# Reshaping an Antibody Fv Interface on a UPF0033 Domain Protein

The target was a UPF0033 domain-containing protein from Gammaproteobacteria. The binder was an antibody Fv, with heavy-chain residues marked H: and light-chain residues marked L:.

Target sequence: MSSEPLEIDARGLMCPLPLLRLKKALVSVEVGERVRILATDPAARLDFGVFLEQAGHLQITCEEHGEWLCFVIEKGPKTS

Starting binder: VH: DVQLQESGPSLVKPSQTLSLTCSVTGDSIKSDDWSWIRKFPGNRLEYMGYVTYNGSTYYNPSLKSRISITRDTSKNQYYLDLNSVTTEDTATYYCANEEDEYWGQGTLVTVSA VL: DIVLTQSPATLSVTPGNSVSLSCRASQSVSNSLHWYQQKSHESPRLLIKFVTYPSSGIPSRFSGSGSGTDFTLSINSVETEDFGMYFCQQEGGEPSTFGGGTKLEIK

This is the structural model for those sequences.
């Protein structure tokens, strides 16, 4: 049994705000824990992808819900 | 340890541009996002904007025609320029990283004739 | 803009007693609500992120609760070092905004 991930509702926010909210959420959790973020800005898919690769975090899922996306991201070990 | 320090003039005349520098030590500004926040007399805080790790910016719409945030990664500094100031821009200005765990000491800027 | 209304404006307390500080938003901010402490002559210090997540090094006597529009910062057994200003900040809408603050002072 596990608790729900920290969920960040970034729907209605435009680039680069969803990414900034994701970054703050990831600092708030431990390595291996997950964050769920909701976004309506279609740029979020690319913005998150670039950031996650550079920072070493893992996108677990990206689900489409019509006009918005739901990402689940797992915090990876810190990179330098 | 990351440390942030604001610097710039403490007095600016109306209609001039307020220019501040945030000097960052203990880490590279290329690896984070950096913001400016100001506190008016009477304890009102305003989030002004930020510059991201890849150089993108966000500005509070109340300031968007007057504000510019830039950075110089070689000096490990980022900057605030606020154009056409009035006495209503008198405030203590803080630099901070986006996570808000590291804040500068703050610098009071007074706008008066 | 989303308005955050903090109450009371001033809260007088004897050290050792517990207090609760209120922050109410003019519309839902989900859980994107943060709390700051600012003591005299210091910069703000982030206490609690996302309603309930303490920042590094924050004493366990500080806790947060609430969701949507109604949020509370609780301080269990107030210590003399806790006196000062407390602000809430929302990042659920654009632009991010702060509450007007609650001054916590010795009774």
């Amino acid at each position: 049994m596990s608790s729900e991930p920290l969920e960040i509702d970034a729907r209605g926010l435009m680039c680069p705000l969803p990414l900034l909210r994701l970054k703050k959420a990831l600092v708030s959790v431990e390595v291996g824990e997950r964050v769920r973020i909701l976004a309506t800005d279609p740029a979020a898919r690319l913005d998150f992808g670039v950031f996650l690769e550079q920072a070493g975090h893992l996108q677990i899922t990206c689900e489409e819900h019509g006009e918005w996306l739901c990402f689940v991201i797992e915090k990876g070990p810190k990179t330098s | 340890d990351v440390q942030l320090q604001e610097s710039g003039p403490s007095l600016v005349k109306p209609s001039q541009t307020l220019s501040l520098t945030c000097s960052v030590t203990g880490d590279s500004i290329k690896s984070d996002d950096w913001s400016w926040i100001r506190k008016f007399p009477g304890n009102r805080l305003e989030y002004m904007g930020y510059v991201t790790y890849n150089g993108s910016t966000y500005y509070n719409p109340s300031l968007k025609s007057r504000i510019s945030i830039t950075r110089d990664t070689s000096k490990n500094q980022y900057y605030l320029d606020l154009n056409s100031v009035t006495t209503e821009d008198t405030a203590t200005y803080y630099c901070a990283n986006e996570e808000d765990e590291y804040w500068g000491q703050g610098t009071l800027v007074t706008v008066s004739a | 803009d989303i308005v955050l209304t903090q109450s009371p404006a001033t809260l007088s307390v004897t050290p050792g007693n517990s207090v609760s500080l209120s922050c109410r938003a003019s519309q839902s901010v989900s859980n994107s609500l943060h709390w700051y402490q600012q003591k005299s002559h210091e910069s703000p210090r982030l206490l609690i992120k996302f309603v309930t997540y303490p920042s590094s090094g924050i004493p366990s006597r500080f806790s947060g609760s609430g969701s949507g529009t109604d949020f509370t910062l609780s301080i269990n057994s107030v210590e003399t070092e806790d006196f000062g200003m407390y602000f809430c900040q929302q990042e659920g809408g654009e632009p991010s905004t702060f509450g007007g603050g609650t001054k916590l002072e010795i009774k």

Residues were numbered sequentially along each chain as shown, not by an antibody scheme. Structures and binding effects alike were computed with a model; nothing was measured.

The starting binder sat over a helical face of the target with two characters. One part was greasy, built from Pro16, Leu17, Leu19 and Leu20; H:Tyr50 lay across much of it. The other was basic, with Arg21, Lys23 and Lys24 facing acidic binder residues: H:Asp33 paired with Lys23, H:Asp100 with Lys24, and L:Glu91 with both Arg21 and Lys24. At the edge, L:Phe50 covered Leu6, Ile8, Lys24, Ala25 and Ser28. This design was the first baseline, and each variant was compared with the best design so far.

## 1. H:Asp100 to Gly, L:Ser30 to Leu, L:Tyr53 to Phe, L:Glu91 to Asp

Four substitutions were made together. H:Asp100 had formed a salt bridge with Lys24, L:Ser30 had only grazed Asp9, and L:Tyr53 had rested on Leu6 and Ser28. L:Glu91 had paired with Arg21 and Lys24, while its backbone hydrogen-bonded to Arg21.

Under this variant, interaction with the target was predicted to be strongly disfavored, and the baseline stood. The model did not settle on a dependable placement for the new residues, so their contacts could not be read. Losing the negative charge of H:Asp100 beside a lysine may have contributed, but the four effects could not be separated.

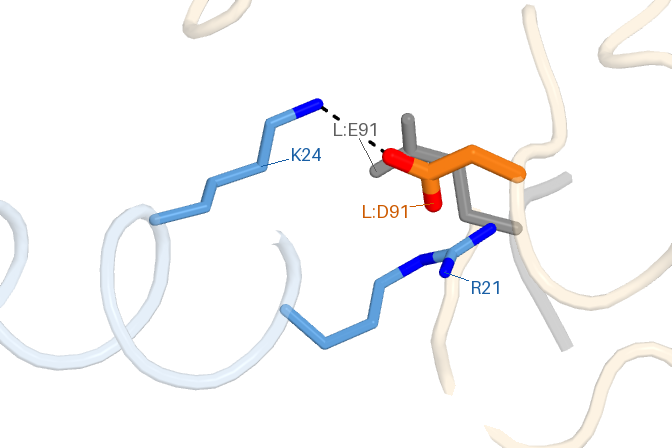
Close-up of L:Glu91 to Asp near target Arg21 and Lys24, with the old side chain gray, the new one orange and the target residues blue. Throughout, dashed lines are the polar contacts of just the one model drawn; the text follows the consensus of the predictions, so the two can differ.

## 2. L:Glu94 to Leu

L:Glu94, in the third light-chain loop, had lain against Leu17. The substitution exchanged an acid for a greasy side chain of similar size.

Carrying L:Leu94, the binder was predicted to attach to the target less firmly, so the baseline was kept. The new leucine still touched Leu17, so the contacts alone did not explain the drop. Removing a negative charge near a largely basic surface was a possible cause.

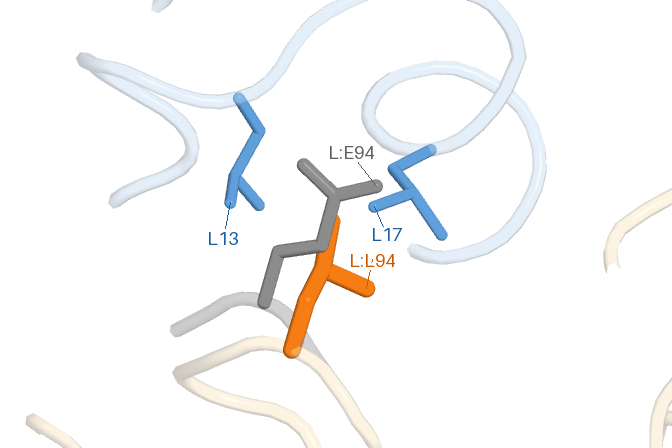
Close-up of L:Glu94 to Leu, with target Leu13 and Leu17 drawn.

## 3. H:Tyr53 to Leu

H:Tyr53, in the second heavy-chain loop, had reached Leu19 and Lys23 with its aromatic ring. Leucine was greasy too, but smaller and without the hydroxyl.

With H:Leu53, the binder likely ranked about level with the baseline, which did not change. The shorter side chain kept only a marginal contact with Lys23 and lost Leu19. The tyrosine's contacts therefore seemed to contribute little to predicted binding.

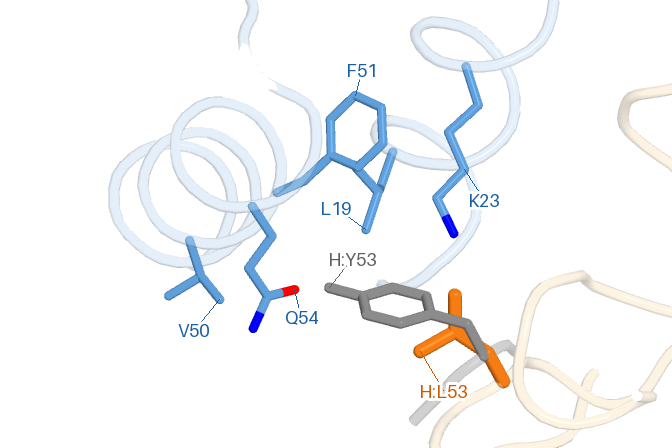
Close-up of H:Tyr53 to Leu, with target Leu19, Lys23, Val50, Phe51 and Gln54 drawn.

## 4. H:Thr52 to Ser

H:Thr52 had touched Pro16. Serine kept the hydroxyl but removed a methyl group.

Binding to the target under H:Ser52 was predicted to be roughly preserved, and the baseline stayed in place. The serine made no lasting contact with the target. The lost methyl probably accounted for the lost touch on Pro16, which appeared to matter little by itself.

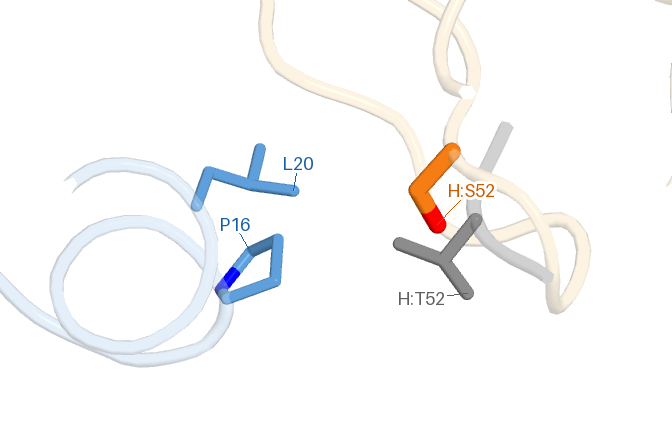
Close-up of H:Thr52 to Ser, with target Pro16 and Leu20 drawn.

## 5. H:Tyr58 to Leu

H:Tyr58 lay toward the end of the second heavy-chain loop and had no lasting contact with the target. The substitution replaced its aromatic ring with a smaller greasy side chain.

Relative to the baseline, H:Tyr58 to Leu seemed, in the model's estimate, to leave complex formation about as it was. The baseline was retained. Leucine made no lasting contact either, which fitted the flat result.

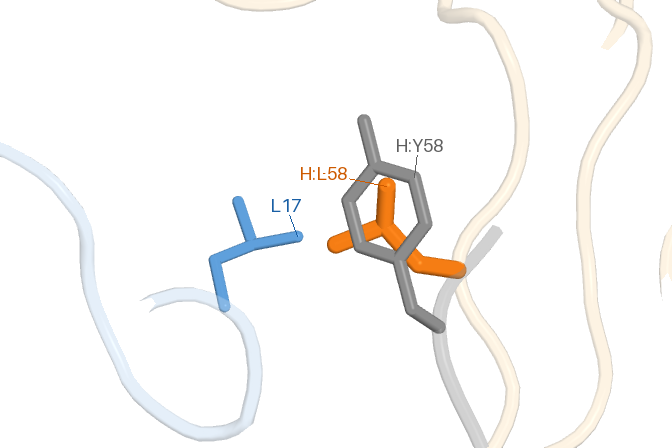
Close-up of H:Tyr58 to Leu, with target Leu17 drawn.

## 6. L:Lys49 to Arg

L:Lys49 was a framework residue beside the second light-chain loop. It had hydrogen-bonded to Ser28 and rested against it. Arginine kept the positive charge on a longer, broader side chain.

The predicted affinity of the L:Lys49 to Arg variant, set against the baseline, came out ahead, and L:Arg49 was carried forward. The arginine left Ser28 and lay against Lys24 and Val27, while L:Phe50 gave up its own contact with Ser28. The larger side chain may have covered the helix better, since charge alone would not favor arginine beside a lysine.

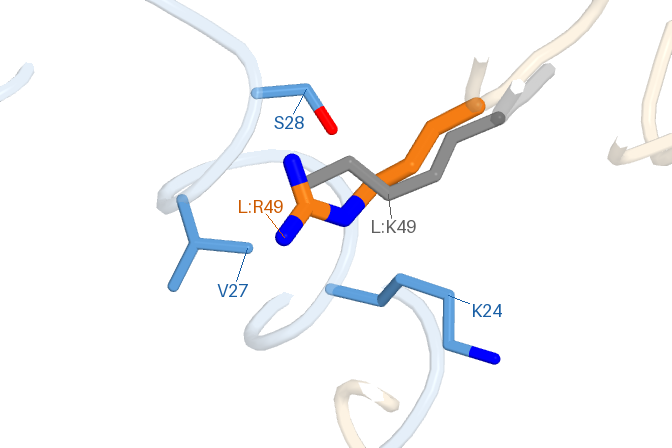
Close-up of L:Lys49 to Arg, with target Lys24, Val27 and Ser28 drawn.

## 7. H:Glu99 to Pro, L:Arg49 to Lys, L:Tyr53 to Arg, L:Glu91 to Asp

In the new baseline, H:Glu99 touched Lys23 and Val27, L:Arg49 touched Lys24 and Val27, and L:Tyr53 touched Leu6 and Ser28. L:Glu91 kept its backbone hydrogen bond to Arg21 and its salt bridge with Lys24.

Under this fourfold variant, interaction with the target was predicted to be disfavored, and the baseline was unchanged. H:Pro99 kept only Val27, and L:Lys49 returned to Ser28. L:Arg53, however, gained a salt bridge with Glu33 and a side-chain hydrogen bond to the backbone of Ser28, and L:Asp91 paired with both Arg21 and Lys24. Giving up L:Arg49 may have outweighed those gains, though the combination left this open.

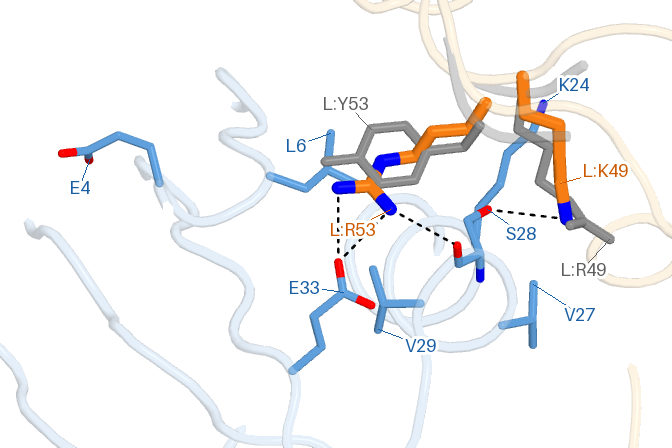
Close-up of L:Tyr53 to Arg and L:Arg49 to Lys, with target residues including Leu6, Lys24, Val27, Ser28 and Glu33 drawn.

## 8. H:Ser56 to Arg, H:Glu99 to Val, L:Tyr53 to Arg, L:Glu91 to Asp

Two of these light-chain substitutions had just been tried in other company; here L:Arg49 stayed. H:Ser56 had made no lasting contact, while H:Glu99, L:Tyr53 and L:Glu91 had the baseline contacts described above.

Carrying all four, the binder was predicted to attach to the target more firmly, and the set became the new baseline. H:Arg56 reached Cys15, and H:Val99 lay against Lys23, Lys24 and Val27. L:Arg53 again paired with Glu33 and hydrogen-bonded to the backbone of Ser28, and L:Asp91 paired with Arg21 and Lys24. Complementary charge was a likely contributor, but no single substitution could be credited.

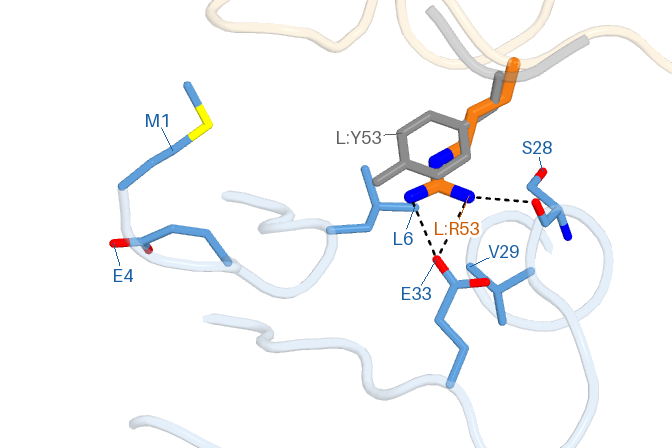
Close-up of L:Tyr53 to Arg, with target residues including Leu6, Ser28, Val29 and Glu33 drawn.

## 9. L:Arg49 to Lys

This single substitution put lysine back at L:49 in the updated baseline, where L:Arg49 lay against Lys24.

With L:Lys49, the binder likely ranked below the baseline, which was kept. Lysine regained its hydrogen bond to Ser28, and L:His34 gained one to Lys24, but H:Arg56 lost Cys15. Extra hydrogen bonds did not make up for the arginine. As before, its larger side chain was the plainest explanation.

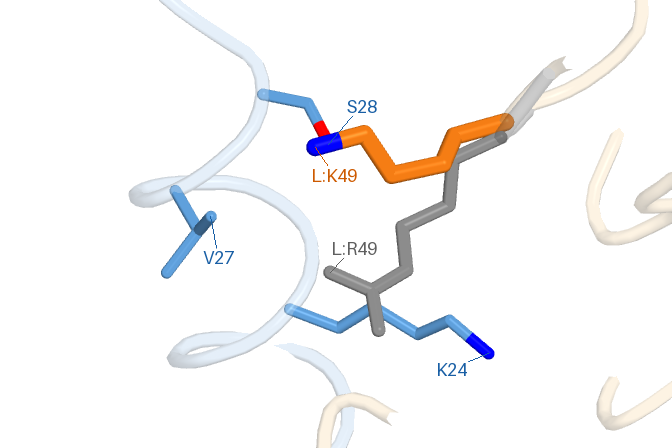
Close-up of L:Arg49 to Lys, with target Lys24, Val27 and Ser28 drawn.

## 10. H:Asp33 to Asn

H:Asp33, in the first heavy-chain loop, had touched Leu20 and formed a salt bridge with Lys23. Asparagine was nearly the same size but uncharged.

Binding to the target under H:Asn33 was predicted to be impaired, and the baseline stood. The asparagine only skimmed Leu17 and Leu20. Nearby, H:Tyr50 lost Pro16 and Leu20, while H:Tyr53 and H:Asn54 moved onto Pro16. Loss of the charge that had paired with Lys23 was the likely cause.

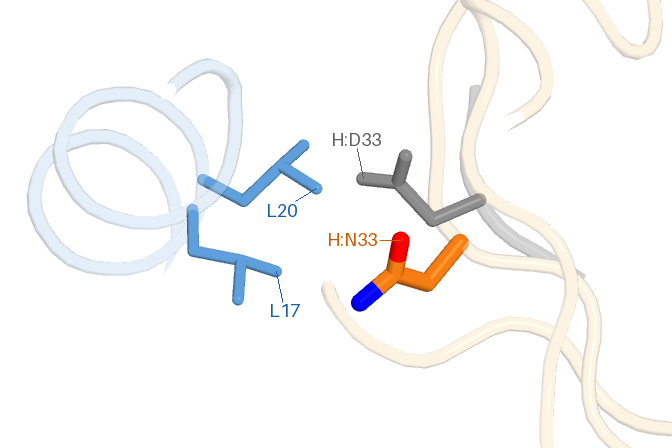
Close-up of H:Asp33 to Asn, with the old binder laid onto the new pose and target Leu17 and Leu20 drawn.

## 11. H:Tyr50 to Lys, H:Arg56 to Tyr, H:Asp100 to Arg, L:Gly93 to Arg

H:Tyr50 had covered Pro16, Leu17 and Leu20, and H:Arg56 had touched Cys15. H:Asp100 now only brushed Val27, and L:Gly93 had no lasting contact.

Relative to the baseline, the four substitutions seemed, by the model's estimate, to leave complex formation much the same. The baseline did not move. H:Lys50 kept only Leu20, and the other three new residues made no lasting contact. H:Tyr58 shifted onto Pro16 and Leu17, perhaps compensating for the lost ring at H:50.

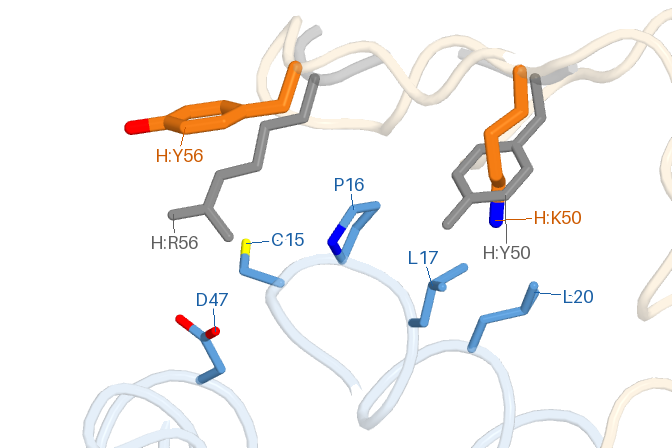
Close-up of H:Tyr50 to Lys and H:Arg56 to Tyr, with target Cys15, Pro16, Leu17, Leu20 and Asp47 drawn.

## 12. H:Thr52 to Ser, L:Arg49 to Lys, L:Arg53 to Tyr, L:Asp91 to Glu

H:Thr52 had touched Pro16 and L:Arg49 had touched Lys24. L:Arg53 had bonded to Glu33 and Ser28, and L:Asp91 had paired with Arg21 and Lys24.

The predicted affinity of this variant, set against the baseline, came out far behind, and none of it was kept. L:Tyr53 lost the polar links but touched Leu6, Ser28 and Val29, and L:Glu91 still paired with both basic residues. Lysine at L:49 had already looked unfavorable alone, but the contacts did not explain so large a fall.

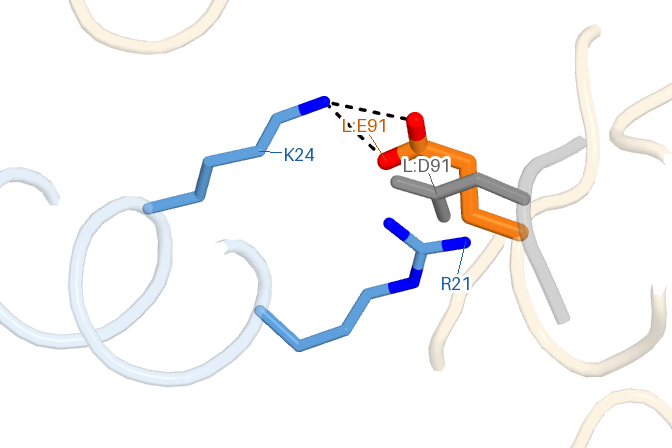
Close-up of L:Asp91 to Glu, with target Arg21 and Lys24 drawn.

## 13. L:Gly92 to Lys

L:Gly92, in the third light-chain loop, had only grazed Leu13 and Arg21. Lysine added a long, positively charged side chain.

Under the L:Gly92 to Lys variant, interaction with the target was predicted to be largely unaffected, and the baseline remained. The lysine formed a salt bridge with Asp9 and a hydrogen bond to its backbone. The contacts did not explain why these links brought no predicted gain.

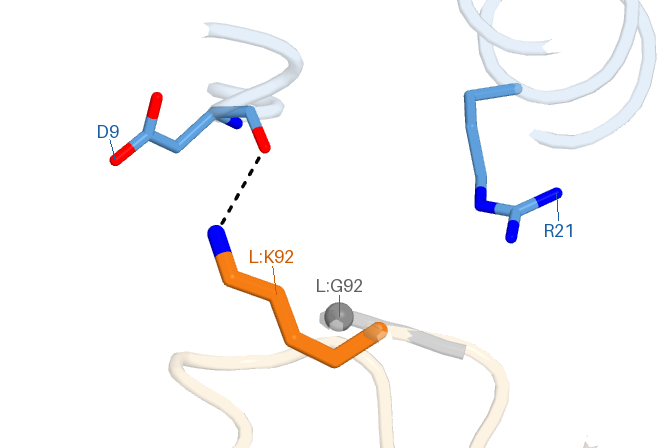
Close-up of L:Gly92 to Lys, with target Asp9 and Arg21 drawn.

## 14. H:Glu98 to Asp, H:Val99 to Glu, L:Arg53 to Tyr, L:Asp91 to Glu

H:Glu98 had touched Leu20 and paired with Lys24, while H:Val99 lay on Lys23, Lys24 and Val27. L:Arg53 and L:Asp91 held their polar links to Glu33, Ser28, Arg21 and Lys24.

Carrying these four, the binder was predicted to attach to the target less firmly, and the baseline was kept. The shorter H:Asp98 lost its salt bridge, H:Glu99 kept only Val27, and L:Tyr53 lost both polar links. L:Glu91 still paired with Arg21 and Lys24. Lost charge pairing may have contributed, but the shares were not separable.

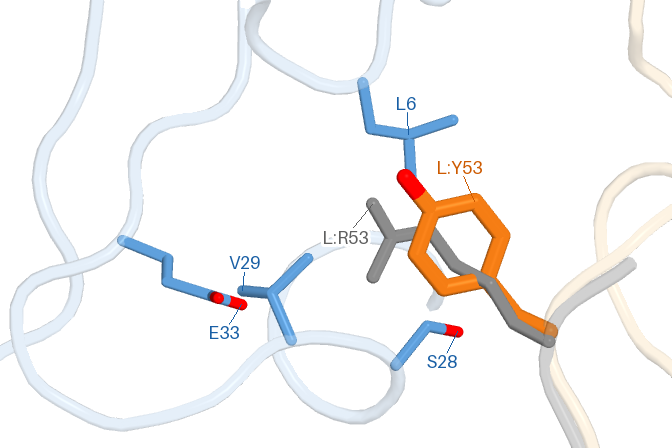
Close-up of L:Arg53 to Tyr, with target Leu6, Ser28, Val29 and Glu33 drawn.

## 15. H:Asp33 to Gln

H:Asp33 still touched Leu20 and paired with Lys23. Glutamine was longer than asparagine, but equally uncharged.

With H:Gln33, the binder likely ranked below the baseline, which was retained. Glutamine only grazed Leu20, and H:Val99 lost Lys24. Extra length did not replace the missing charge, the likeliest reason for the result.

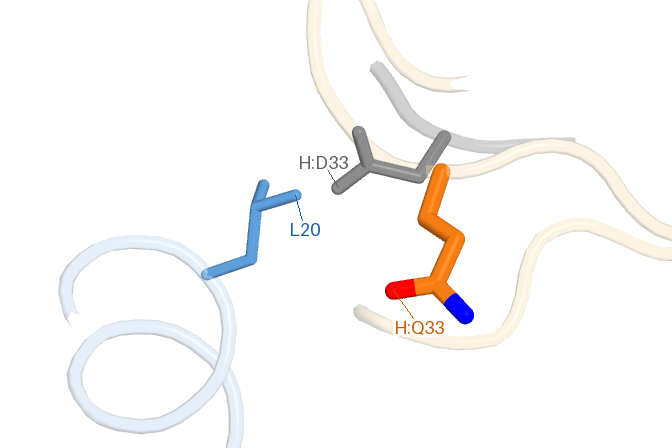
Close-up of H:Asp33 to Gln, with the old binder laid onto the new pose and target Leu20 drawn.

## 16. H:Tyr50 to Phe

H:Tyr50 lay on Pro16, Leu17 and Leu20. Phenylalanine kept the ring and removed only the hydroxyl.

Binding to the target under H:Phe50 was predicted to be improved, and the substitution entered the baseline. The ring kept all three contacts, and H:Tyr58 gained Leu17. H:Arg56 lost Cys15, and L:Arg53 lost its salt bridge with Glu33. A purely greasy ring probably suited this greasy patch better.

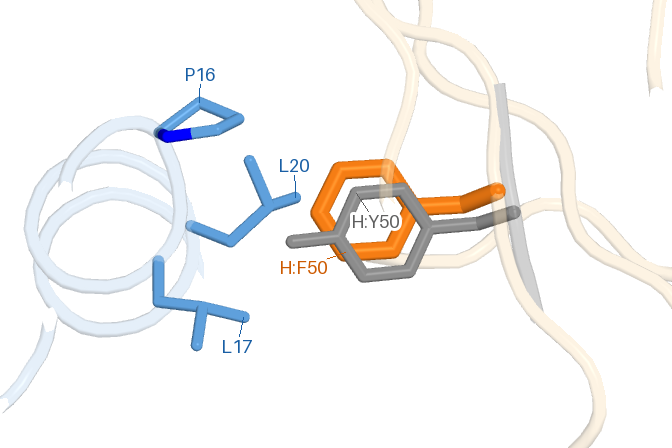
Close-up of H:Tyr50 to Phe, with target Pro16, Leu17 and Leu20 drawn.

## 17. H:Lys30 to Arg

H:Lys30, in the first heavy-chain loop, had no lasting contact with the target. Arginine preserved its positive charge.

Relative to the baseline, H:Lys30 to Arg seemed, as modeled, to leave complex formation about the same, so it was not adopted. Arginine made no lasting contact either, consistent with a position outside the working interface.

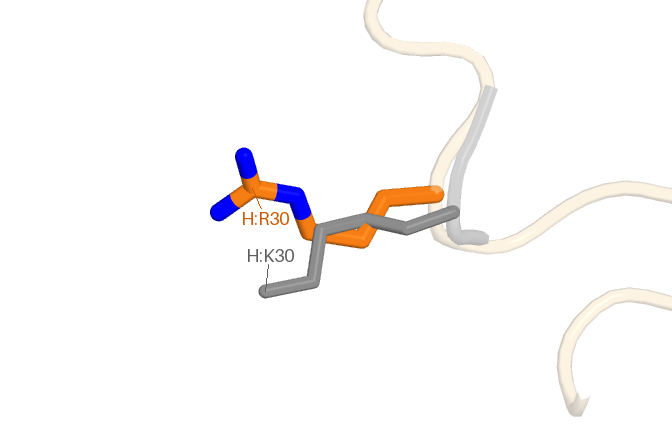
Close-up of H:Lys30 to Arg, where no target residue lay close enough to be drawn.

## The final design

The best design overall was the baseline set by H:Tyr50 to Phe. It also carried H:Ser56 to Arg, H:Glu99 to Val, L:Lys49 to Arg, L:Tyr53 to Arg and L:Glu91 to Asp, and was predicted to bind far better than the starting binder.

Final binder: VH: DVQLQESGPSLVKPSQTLSLTCSVTGDSIKSDDWSWIRKFPGNRLEYMGFVTYNGRTYYNPSLKSRISITRDTSKNQYYLDLNSVTTEDTATYYCANEVDEYWGQGTLVTVSA VL: DIVLTQSPATLSVTPGNSVSLSCRASQSVSNSLHWYQQKSHESPRLLIRFVTRPSSGIPSRFSGSGSGTDFTLSINSVETEDFGMYFCQQDGGEPSTFGGGTKLEIK

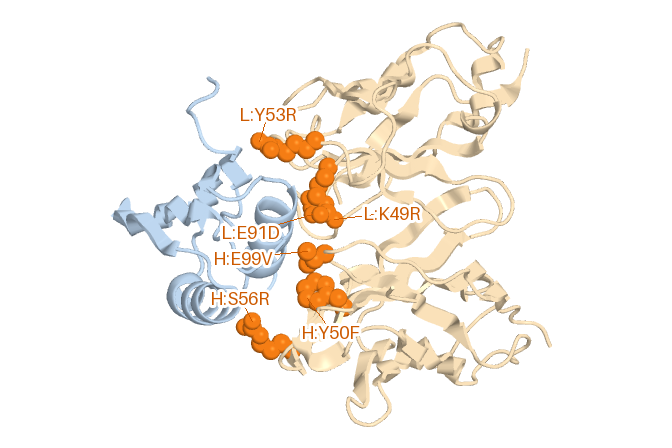
The whole final complex, with the target pale blue, the binder pale orange and the side chains that differ from the start shown as orange spheres.

## What this target wants from a binder

The predictions favored a negative charge at H:33, where aspartate paired with Lys23 and both neutral replacements fared worse alone. At H:50 they favored a greasy aromatic ring over Pro16, Leu17 and Leu20. Phenylalanine beat tyrosine directly, while lysine was tested only in a mixed set that came out about even.

At L:49, arginine was favored over lysine in both directions of exchange. At L:94, glutamate was favored over leucine, although both touched Leu17.

Other lessons were less certain because substitutions came together. An acid at L:91 consistently engaged Arg21 and Lys24, but the choice between aspartate and glutamate stayed unresolved. Arginine at L:53, valine at H:99 and arginine at H:56 entered in one favorable set; in the final model, H:Arg56 paired with Asp47. H:Glu98 paired with Lys24, and its shortening was tested only within a losing group.

H:30, H:52, H:53, H:58 and L:92 tolerated the single substitutions tried. The predictions advised against neutralizing H:Asp33, returning L:49 to lysine or making L:94 greasy. They also cautioned against counting contacts as gains: new hydrogen bonds and salt bridges sometimes brought no predicted benefit.